# A minibinder for a bacterial DUF5615 domain-containing protein

Target, the DUF5615 domain-containing protein: MRVLFDQGTPAPLRNHLPDHHVSTAHELGWNNLKNGELLQQAEFSGFEVLVTTDQNLRYQQNLAGRTIAIVVLSTTSWPRIRTFAHHIANVLASIKPNSYIEILVPRNY

Starting binder, 83 residues: MTRKERKIIRDFLNFLESIKEELSSEDIQEYIDYFEEQLEKGNKKAIYGNAKILYEEVFKELKDEEKKKVFKERLEELKEIAQ

This is the structural model for those sequences.
Amino acid sequence: MRVLFDQGTPAPLRNHLPDHHVSTAHELGWNNLKNGELLQQAEFSGFEVLVTTDQNLRYQQNLAGRTIAIVVLSTTSWPRIRTFAHHIANVLASIKPNSYIEILVPRNY
Amino acid sequence: MTRKERKIIRDFLNFLESIKEELSSEDIQEYIDYFEEQLEKGNKKAIYGNAKILYEEVFKELKDEEKKKVFKERLEELKEIAQ
């Protein structure tokens, strides 16, 4: 899948997603886009999934008409995310268009 | 990327190497590898953005106030060159 990381998603997570084509907002020069603009640009550019740490996204944006899937990570902590990266990869492998999934990353390793 | 900007980023990477054993060295090494890759590509904004994420996690784990201060100072230098 073509996967976009938002500005708050730790870039090292890409090392654990080898079956996906990962880009980050920072690398594309989209680091200053607001969530609505980011989602619109991501869909226009052919991204299939947005990975974000912004847990308020669904309250801020109208998602009903979008094809891009959204995965929300419950933390920005790379140590916690890294130990859970296999589960995140499994979610991405089965995610469907227009879906919205929150992944609760455990506090304990 | 200018020589001065490259030195600022390399000094930051050297600082991370000096503290990685106080933290989970595997987690820090993956950030170091990412920053080295982005330095080669000239992606100053990507380096700053991810260094800021790392600062939030390192701040919670560091016990040494002097190292926290150094990290914050390095982060401000990265912010300046990413503008």
């Amino acid at each position: 899948m073509r996967v976009l990381f938002d500005q708050g998603t730790p870039a090292p997570l890409r090392n654990h997603l080898p079956d996906h084509h990962v880009s980050t907002a920072h690398e594309l020069g989209w680091n200053n886009l607001k969530n609505g603009e980011l989602l619109q640009q991501a869909e226009f550019s052919g991204f299939e999934v947005l990975v974000t740490t912004d847990q308020n996204l669904r309250y801020q944006q109208n998602l009903a008409g979008r094809t891009i899937a959204i995965v929300v990570l419950s933390t920005t902590s790379w140590p916690r995310i890294r130990t859970f990266a296999h589960h995140i990869a499994n979610v991405l492998a089965s995610i469907k268009p227009n879906s919205y999934i929150e992944i609760l990353v455990p506090r304990n390793y | 990327m200018t020589r001065k900007e490259r030195k600022i980023i390399r000094d930051f990477l050297n600082f991370l190497e000096s503290i990685k054993e106080e933290l989970s060295s595997e987690d820090i090494q993956e950030y170091i590898d990412y920053f080295e890759e982005q330095l080669e590509k000239g992606n100053k904004k990507a380096i700053y953005g991810n260094a800021k994420i790392l600062y939030e996690e390192v701040f919670k784990e560091l016990k040494d106030e002097e190292k926290k201060k150094v990290f914050k100072e390095r982060l401000e230098e990265l912010k300046e060159i990413a503008q």

Nothing here is measured: every structure and every effect on binding is a prediction.

## Helix 3 and the target's G8 and P10

I53V is predicted to weaken binding. In the parent, I53 on helix 3 rests against the target's G8 and P10, whereas the mutant finds no reliable binding pose. Valine is one carbon shorter, so it probably falls short of this surface.

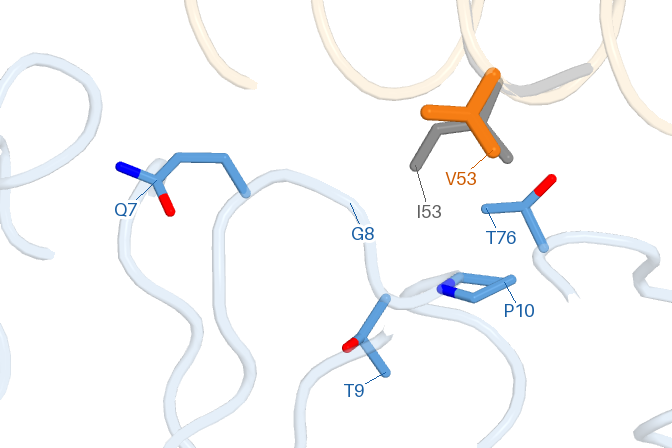
I53V on the parent's pose near target G8 and P10, with the old side chain gray, the new one orange and target residues blue. In every panel, a dashed line is a polar contact in that particular model; the description keeps to bonds found in a majority of the models.

## The acidic face of helix 2

According to the structural model, E26S/E30D leaves binding about the same. The parent's E26 and E30 both form salt bridges with target R82, and E30 also hydrogen-bonds to target N15 and H16. S26 only grazes R82, while the shorter D30 packs against target P12 and W78 and hydrogen-bonds to the latter. These new contacts may offset the lost ones, and the starting design remains the parent.

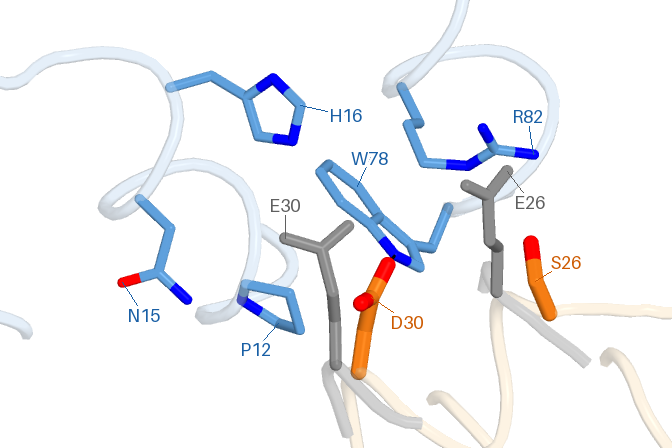
E26S/E30D with target P12, N15, H16, W78 and R82.

The predicted outcome of E30R/K45L is a large loss, with no dependable pose. Arginine puts a positive charge where E30 pairs with target R82, so repulsion is plausible. However, the change at binder K45, which skims target H26 and N31 from helix 3, may contribute.

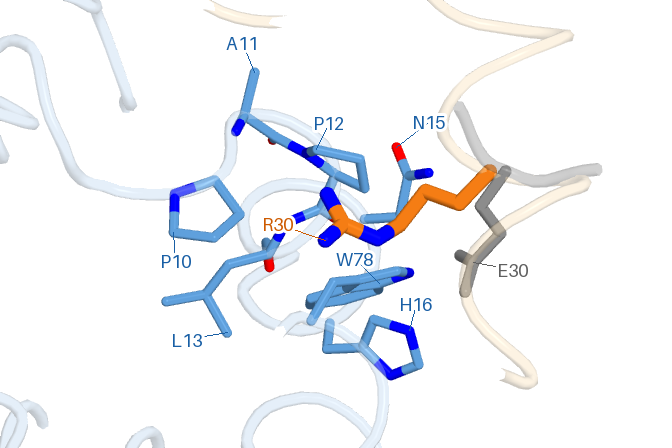
E30R on the parent's pose, near target P12, N15, H16 and W78.

Introduce E30A/Q38D and modelled binding declines sharply, again without a settled pose. Alanine can make neither E30's salt bridge nor its side-chain hydrogen bonds. Binder Q38 only brushes target E27, though an aspartate there could add repulsion.

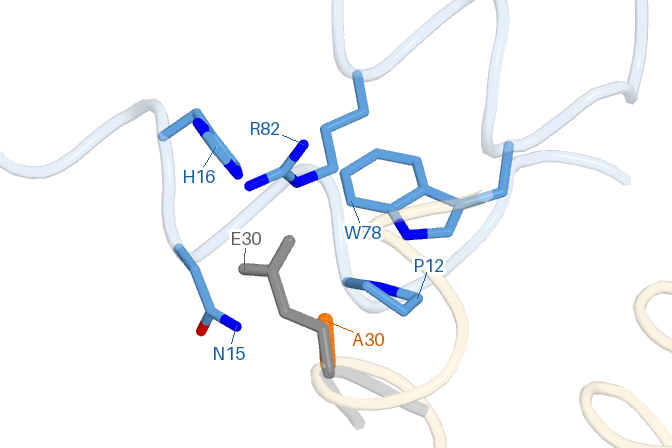
E30A on the parent's pose, near target N15, H16 and R82.

The predicted binding verdict on E26D/E30K/E57K is much worse, and the complex is poorly defined. Of the binder's acids facing target R82, one is shortened and another reversed in charge. On helix 3, lysine also replaces E57, which lies against target T76 and S77. The effects cannot be separated.

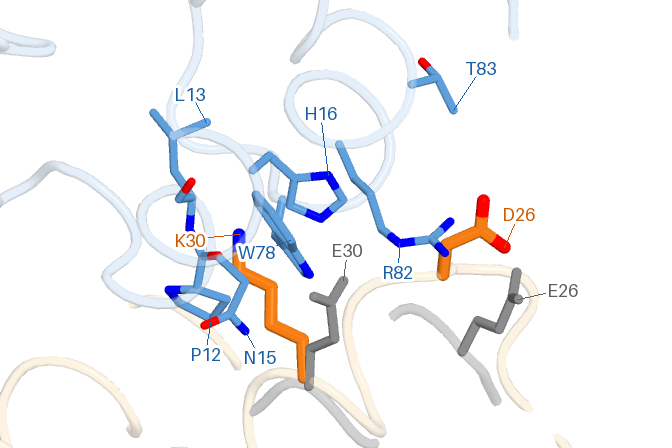
E26D/E30K on the parent's pose, near target H16, W78 and R82.

Computed for E30R/Y31D/E61R: far weaker binding, with no convincing pose. Besides reversing the charge at binder position 30, this mutant removes the Y31 ring that covers target P12 and W78, a nonpolar patch likely to suit aspartate poorly. Binder E61 has no lasting target contact to lose.

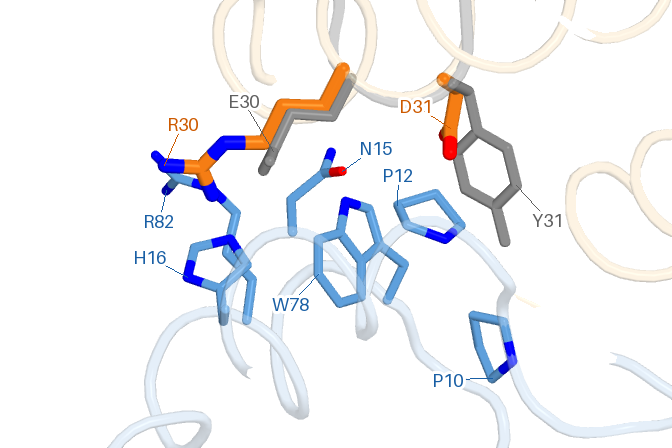
E30R/Y31D on the parent's pose, near target P12, W78 and R82.

## Helix 3 and the binder's loops

S24D/K45I/E57D is predicted to strengthen binding greatly. D57 stays against target S77 and, in place of E57's packing on T76, hydrogen-bonds to the backbone of W78. I45 packs on target H26 and N31, which lysine only skimmed, and loop residue D24 comes just within reach of target R82. Binder E30 trades its bond to target N15 for packing on W78.

A shorter acid may fit the target's loop better, and isoleucine offers a firmer nonpolar surface, but no change is tested alone. This mutant becomes the parent.

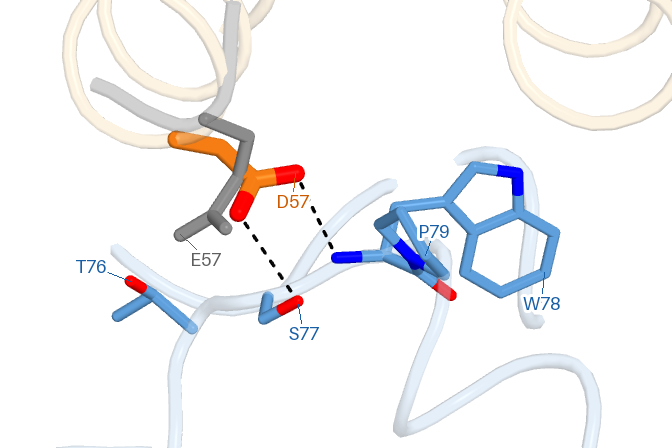
E57D with target T76, S77, W78 and P79.

According to the structural model, K63E decreases binding. Neither residue at this binder loop position holds a contact with the target. Elsewhere, binder I45 and N50 lose their packing on target H26 and A11 respectively, while binder V58 gains some on target P79. Local contacts do not explain the result.

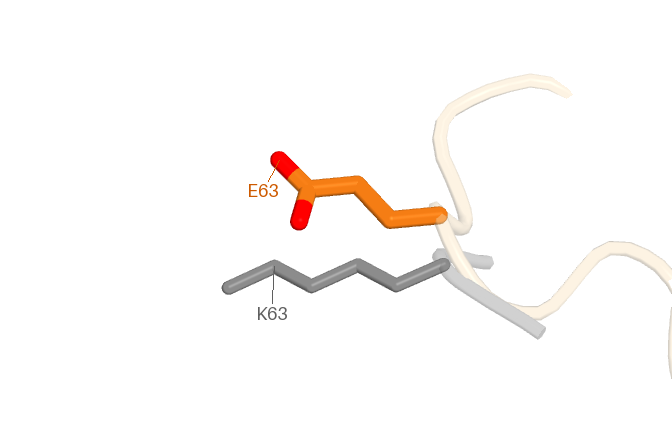
K63E, with no target residue close enough to be drawn.

## The binder's contacts with target P10 and P12

For Y31L/I53Y, the computed outcome is a large loss, and no pose is well supported. Leucine lacks the broad ring that binder Y31 lays on target P12 and W78, while tyrosine may be too bulky for I53's place against target G8 and P10. Either could be responsible.

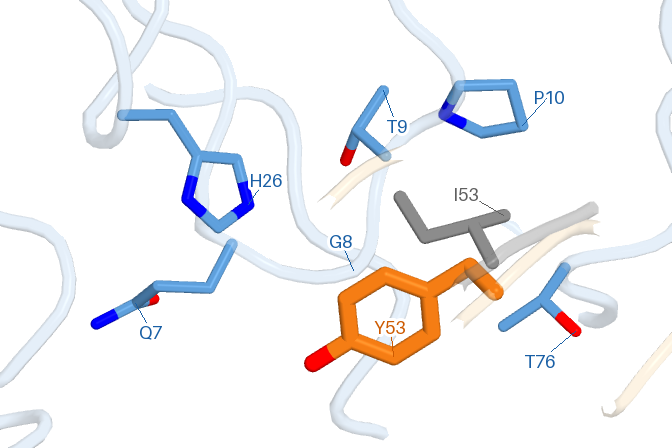
I53Y on the parent's pose, near target G8, T9 and P10.

Introduce Y31K/D57P and what you get is a steep predicted decline, with no reliable placement of the binder. Lysine brings a charge to the target's P12/W78 patch. Proline cannot reproduce D57's hydrogen bond to the target backbone and may also distort helix 3.

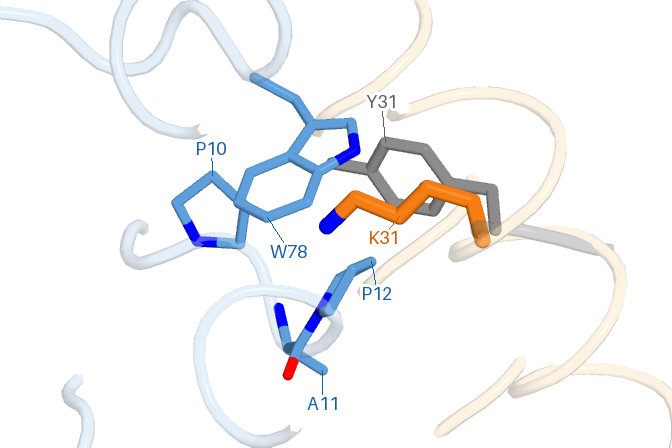
Y31K on the parent's pose, near target P10, A11, P12 and W78.

## Helix 3 near the target's H26

The modelled verdict on A46H is much worse binding. Binder A46 lightly touches target H26 and E27, but with histidine the pose shifts and the residue ends up grazing target T76. Helix 2 loses the E26 salt bridge to target R82, the D27 backbone bond to target W78 and the Y34 bond to target E27. The ring seems too large for the original arrangement.

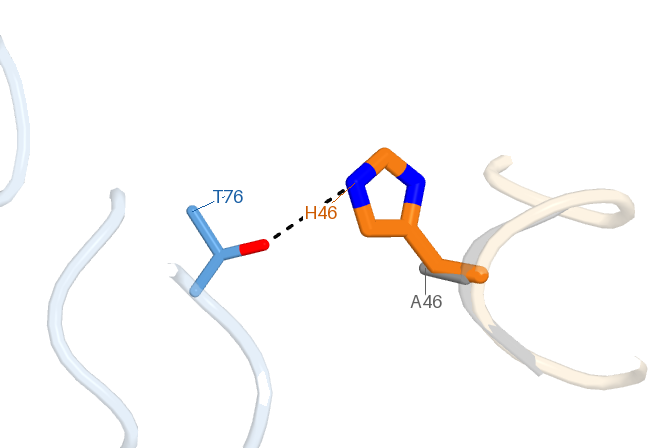
A46H near target T76, with the old binder laid onto the new pose.

Computed for G49M: far weaker binding and no trustworthy pose. Binder G49 makes only glancing contact with target H26. Its lack of a side chain probably lets helix 3 approach closely, which methionine would obstruct.

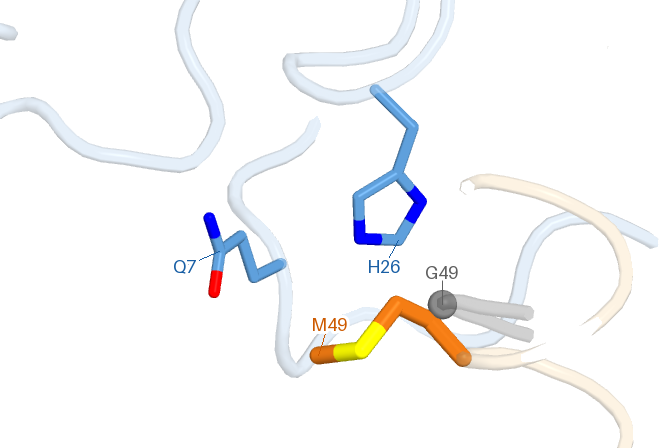
G49M with target Q7 and H26.

D27E/I45F/N50E is predicted to weaken binding severely, leaving the pose uncertain. Binder D27, which pairs with target R82 and packs on P79, is lengthened, and a bulky ring replaces I45 against target H26 and N31. Binder N50 hydrogen-bonds to the backbone of target A11, and unlike its amide, a glutamate side chain cannot normally donate such a bond. Any of these could matter.

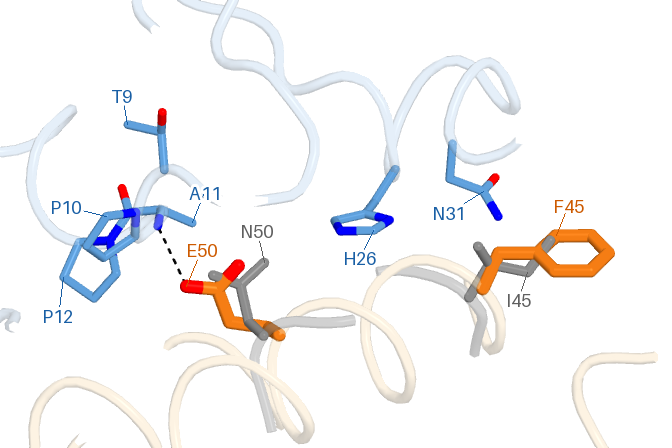
I45F/N50E with target T9, P10, A11, H26 and N31.

## Across helices 2 and 3

According to the structural model, E26Y/I53Q/D57V greatly decreases binding. Y26 packs on target P79 instead of pairing with R82. Q53 keeps contact with target G8 but not P10, and V57 merely brushes target T76, without the bond to the W78 backbone. Binder D27 also loses its backbone bond to target W78. Gains elsewhere, including a hydrogen bond from binder Y34 to target T24, apparently do not compensate.

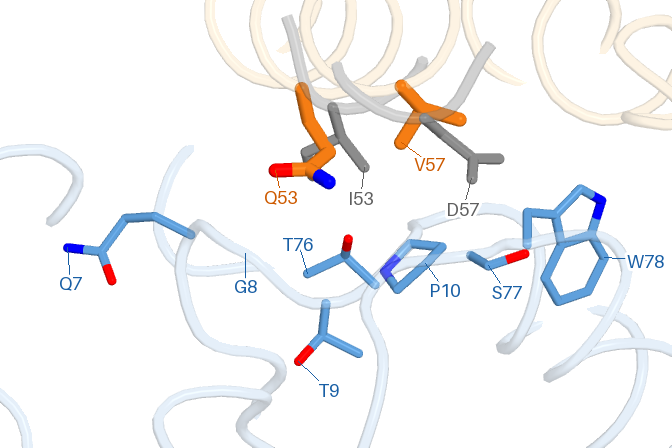
I53Q/D57V with target G8, P10, T76, S77 and W78.

The expected outcome of Y31T/G49V is a large loss, with no clear pose. Threonine is probably too small to cover target P12 and W78 as Y31 does. Valine adds bulk near target H26, where methionine alone is already poorly tolerated.

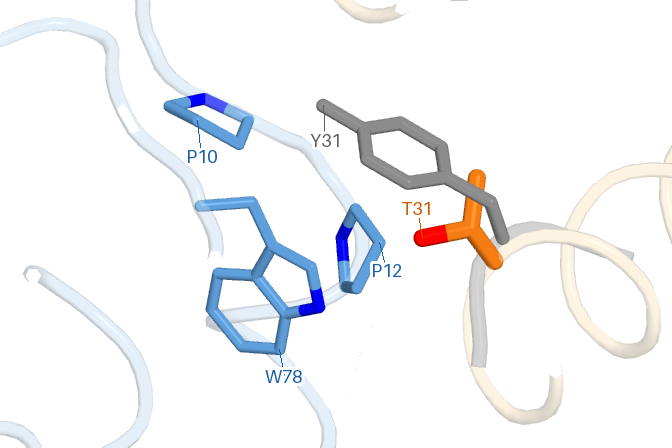
Y31T on the parent's pose, near target P10, P12 and W78.

Introduce D27I/E30L/Y31D and predicted binding drops steeply, without a credible pose. Nonpolar residues replace acids that pair with target R82, while an acid replaces the ring on target P12 and W78. This inverts the chemistry of the helix 2 face, though the share of each change is unknown.

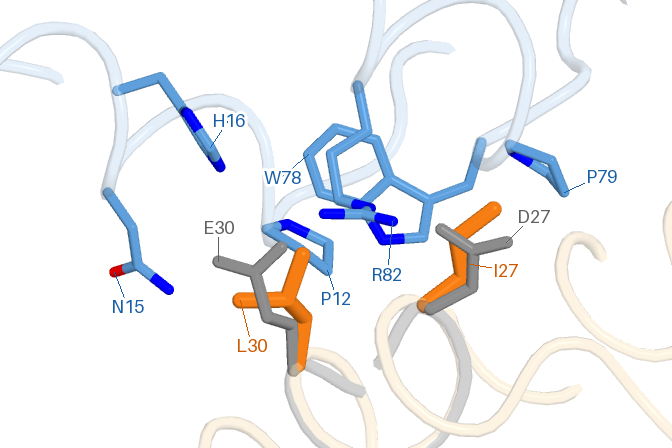
D27I/E30L on the parent's pose, near target H16, W78, P79 and R82.

The predicted verdict on A46S/N50Q is improved binding. Q50 keeps N50's hydrogen bond and packing with target A11, and adds a bond to the T9 backbone and packing on P10. The longer amide plausibly reaches further along this stretch. S46, still small, packs on target H26, which alanine barely reached.

Binder D57 gains a hydrogen bond to target T76, while I45 loses its packing on target H26 and N31. The two changes share the credit, and the mutant becomes the parent.

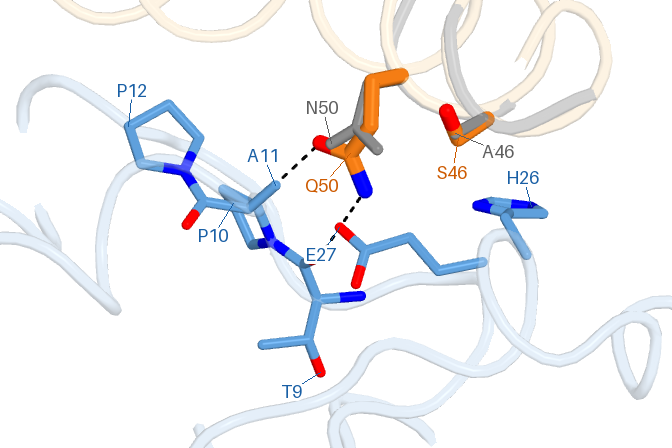
A46S/N50Q with target T9, P10, A11, H26 and E27.

Computed for D27A: tighter binding. A27 gives up the salt bridge to target R82 and packing on W78, but keeps the backbone hydrogen bond to W78 and packing on P79. Binder D24 now lies against target P79, while V58 leaves it. With binder E26 and E30 still pairing with R82, another acid may be dispensable, and alanine favors a helix. This change is kept.

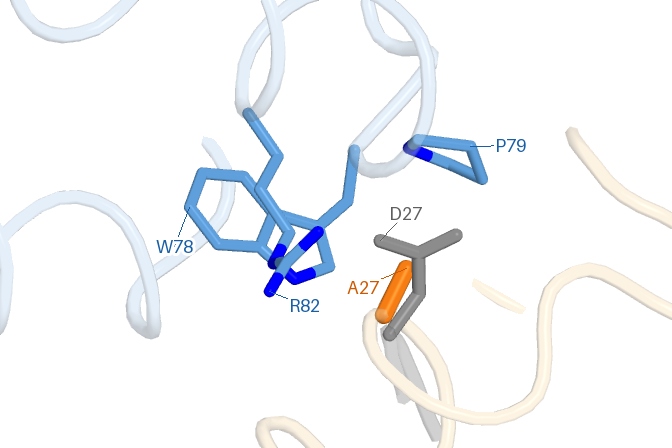
D27A with target W78, P79 and R82.

## What the target wants from a binder

The best design carries S24D/D27A/K45I/A46S/N50Q/E57D. It is predicted to bind far better than the starting binder, with a confidently modelled interface.

Final binder: MTRKERKIIRDFLNFLESIKEELDSEAIQEYIDYFEEQLEKGNKISIYGQAKILYEDVFKELKDEEKKKVFKERLEELKEIAQ

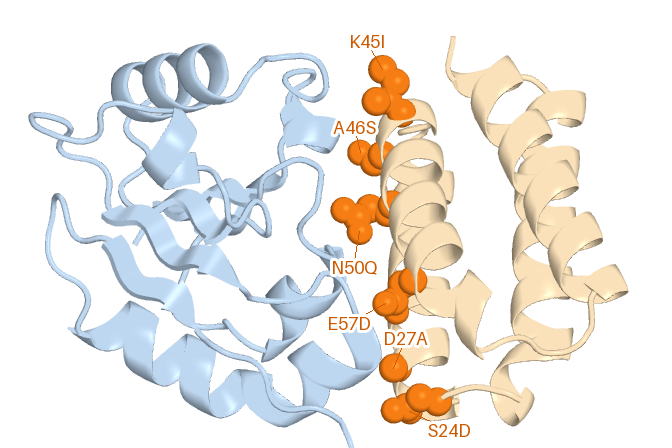
The final complex, with the target pale blue, the binder pale orange and side chains that differ from the start as orange spheres.

On helix 2, the predictions favor an acid at position 30, where glutamate reaches target N15, H16 and R82, and tyrosine at 31, over target P12 and W78. Every mutant that loses either feature fares far worse, though always alongside other changes. Binder E26 also pairs with target R82 but appears more replaceable, and Y34, never varied, contacts target A11 and E27. At position 27, whose hydrogen bond comes from the backbone, alanine is favored over aspartate. The nearby binder D24 rests on target P79.

On helix 3, they favor small residues at 46 and 49, with S46 finally bonding to the backbone of target E27. They also favor glutamine at 50 for the backbone of target T9 and A11, isoleucine at 53 against target G8, and aspartate at 57 beside target S77. The role of binder I45 is less clear, since its packing does not persist.

The predictions argue against bulk at binder positions 46 and 49, shortening I53 to valine, positive charge at 30 and removing the ring at 31. Even a change away from the interface, such as K63E, can lower predicted binding.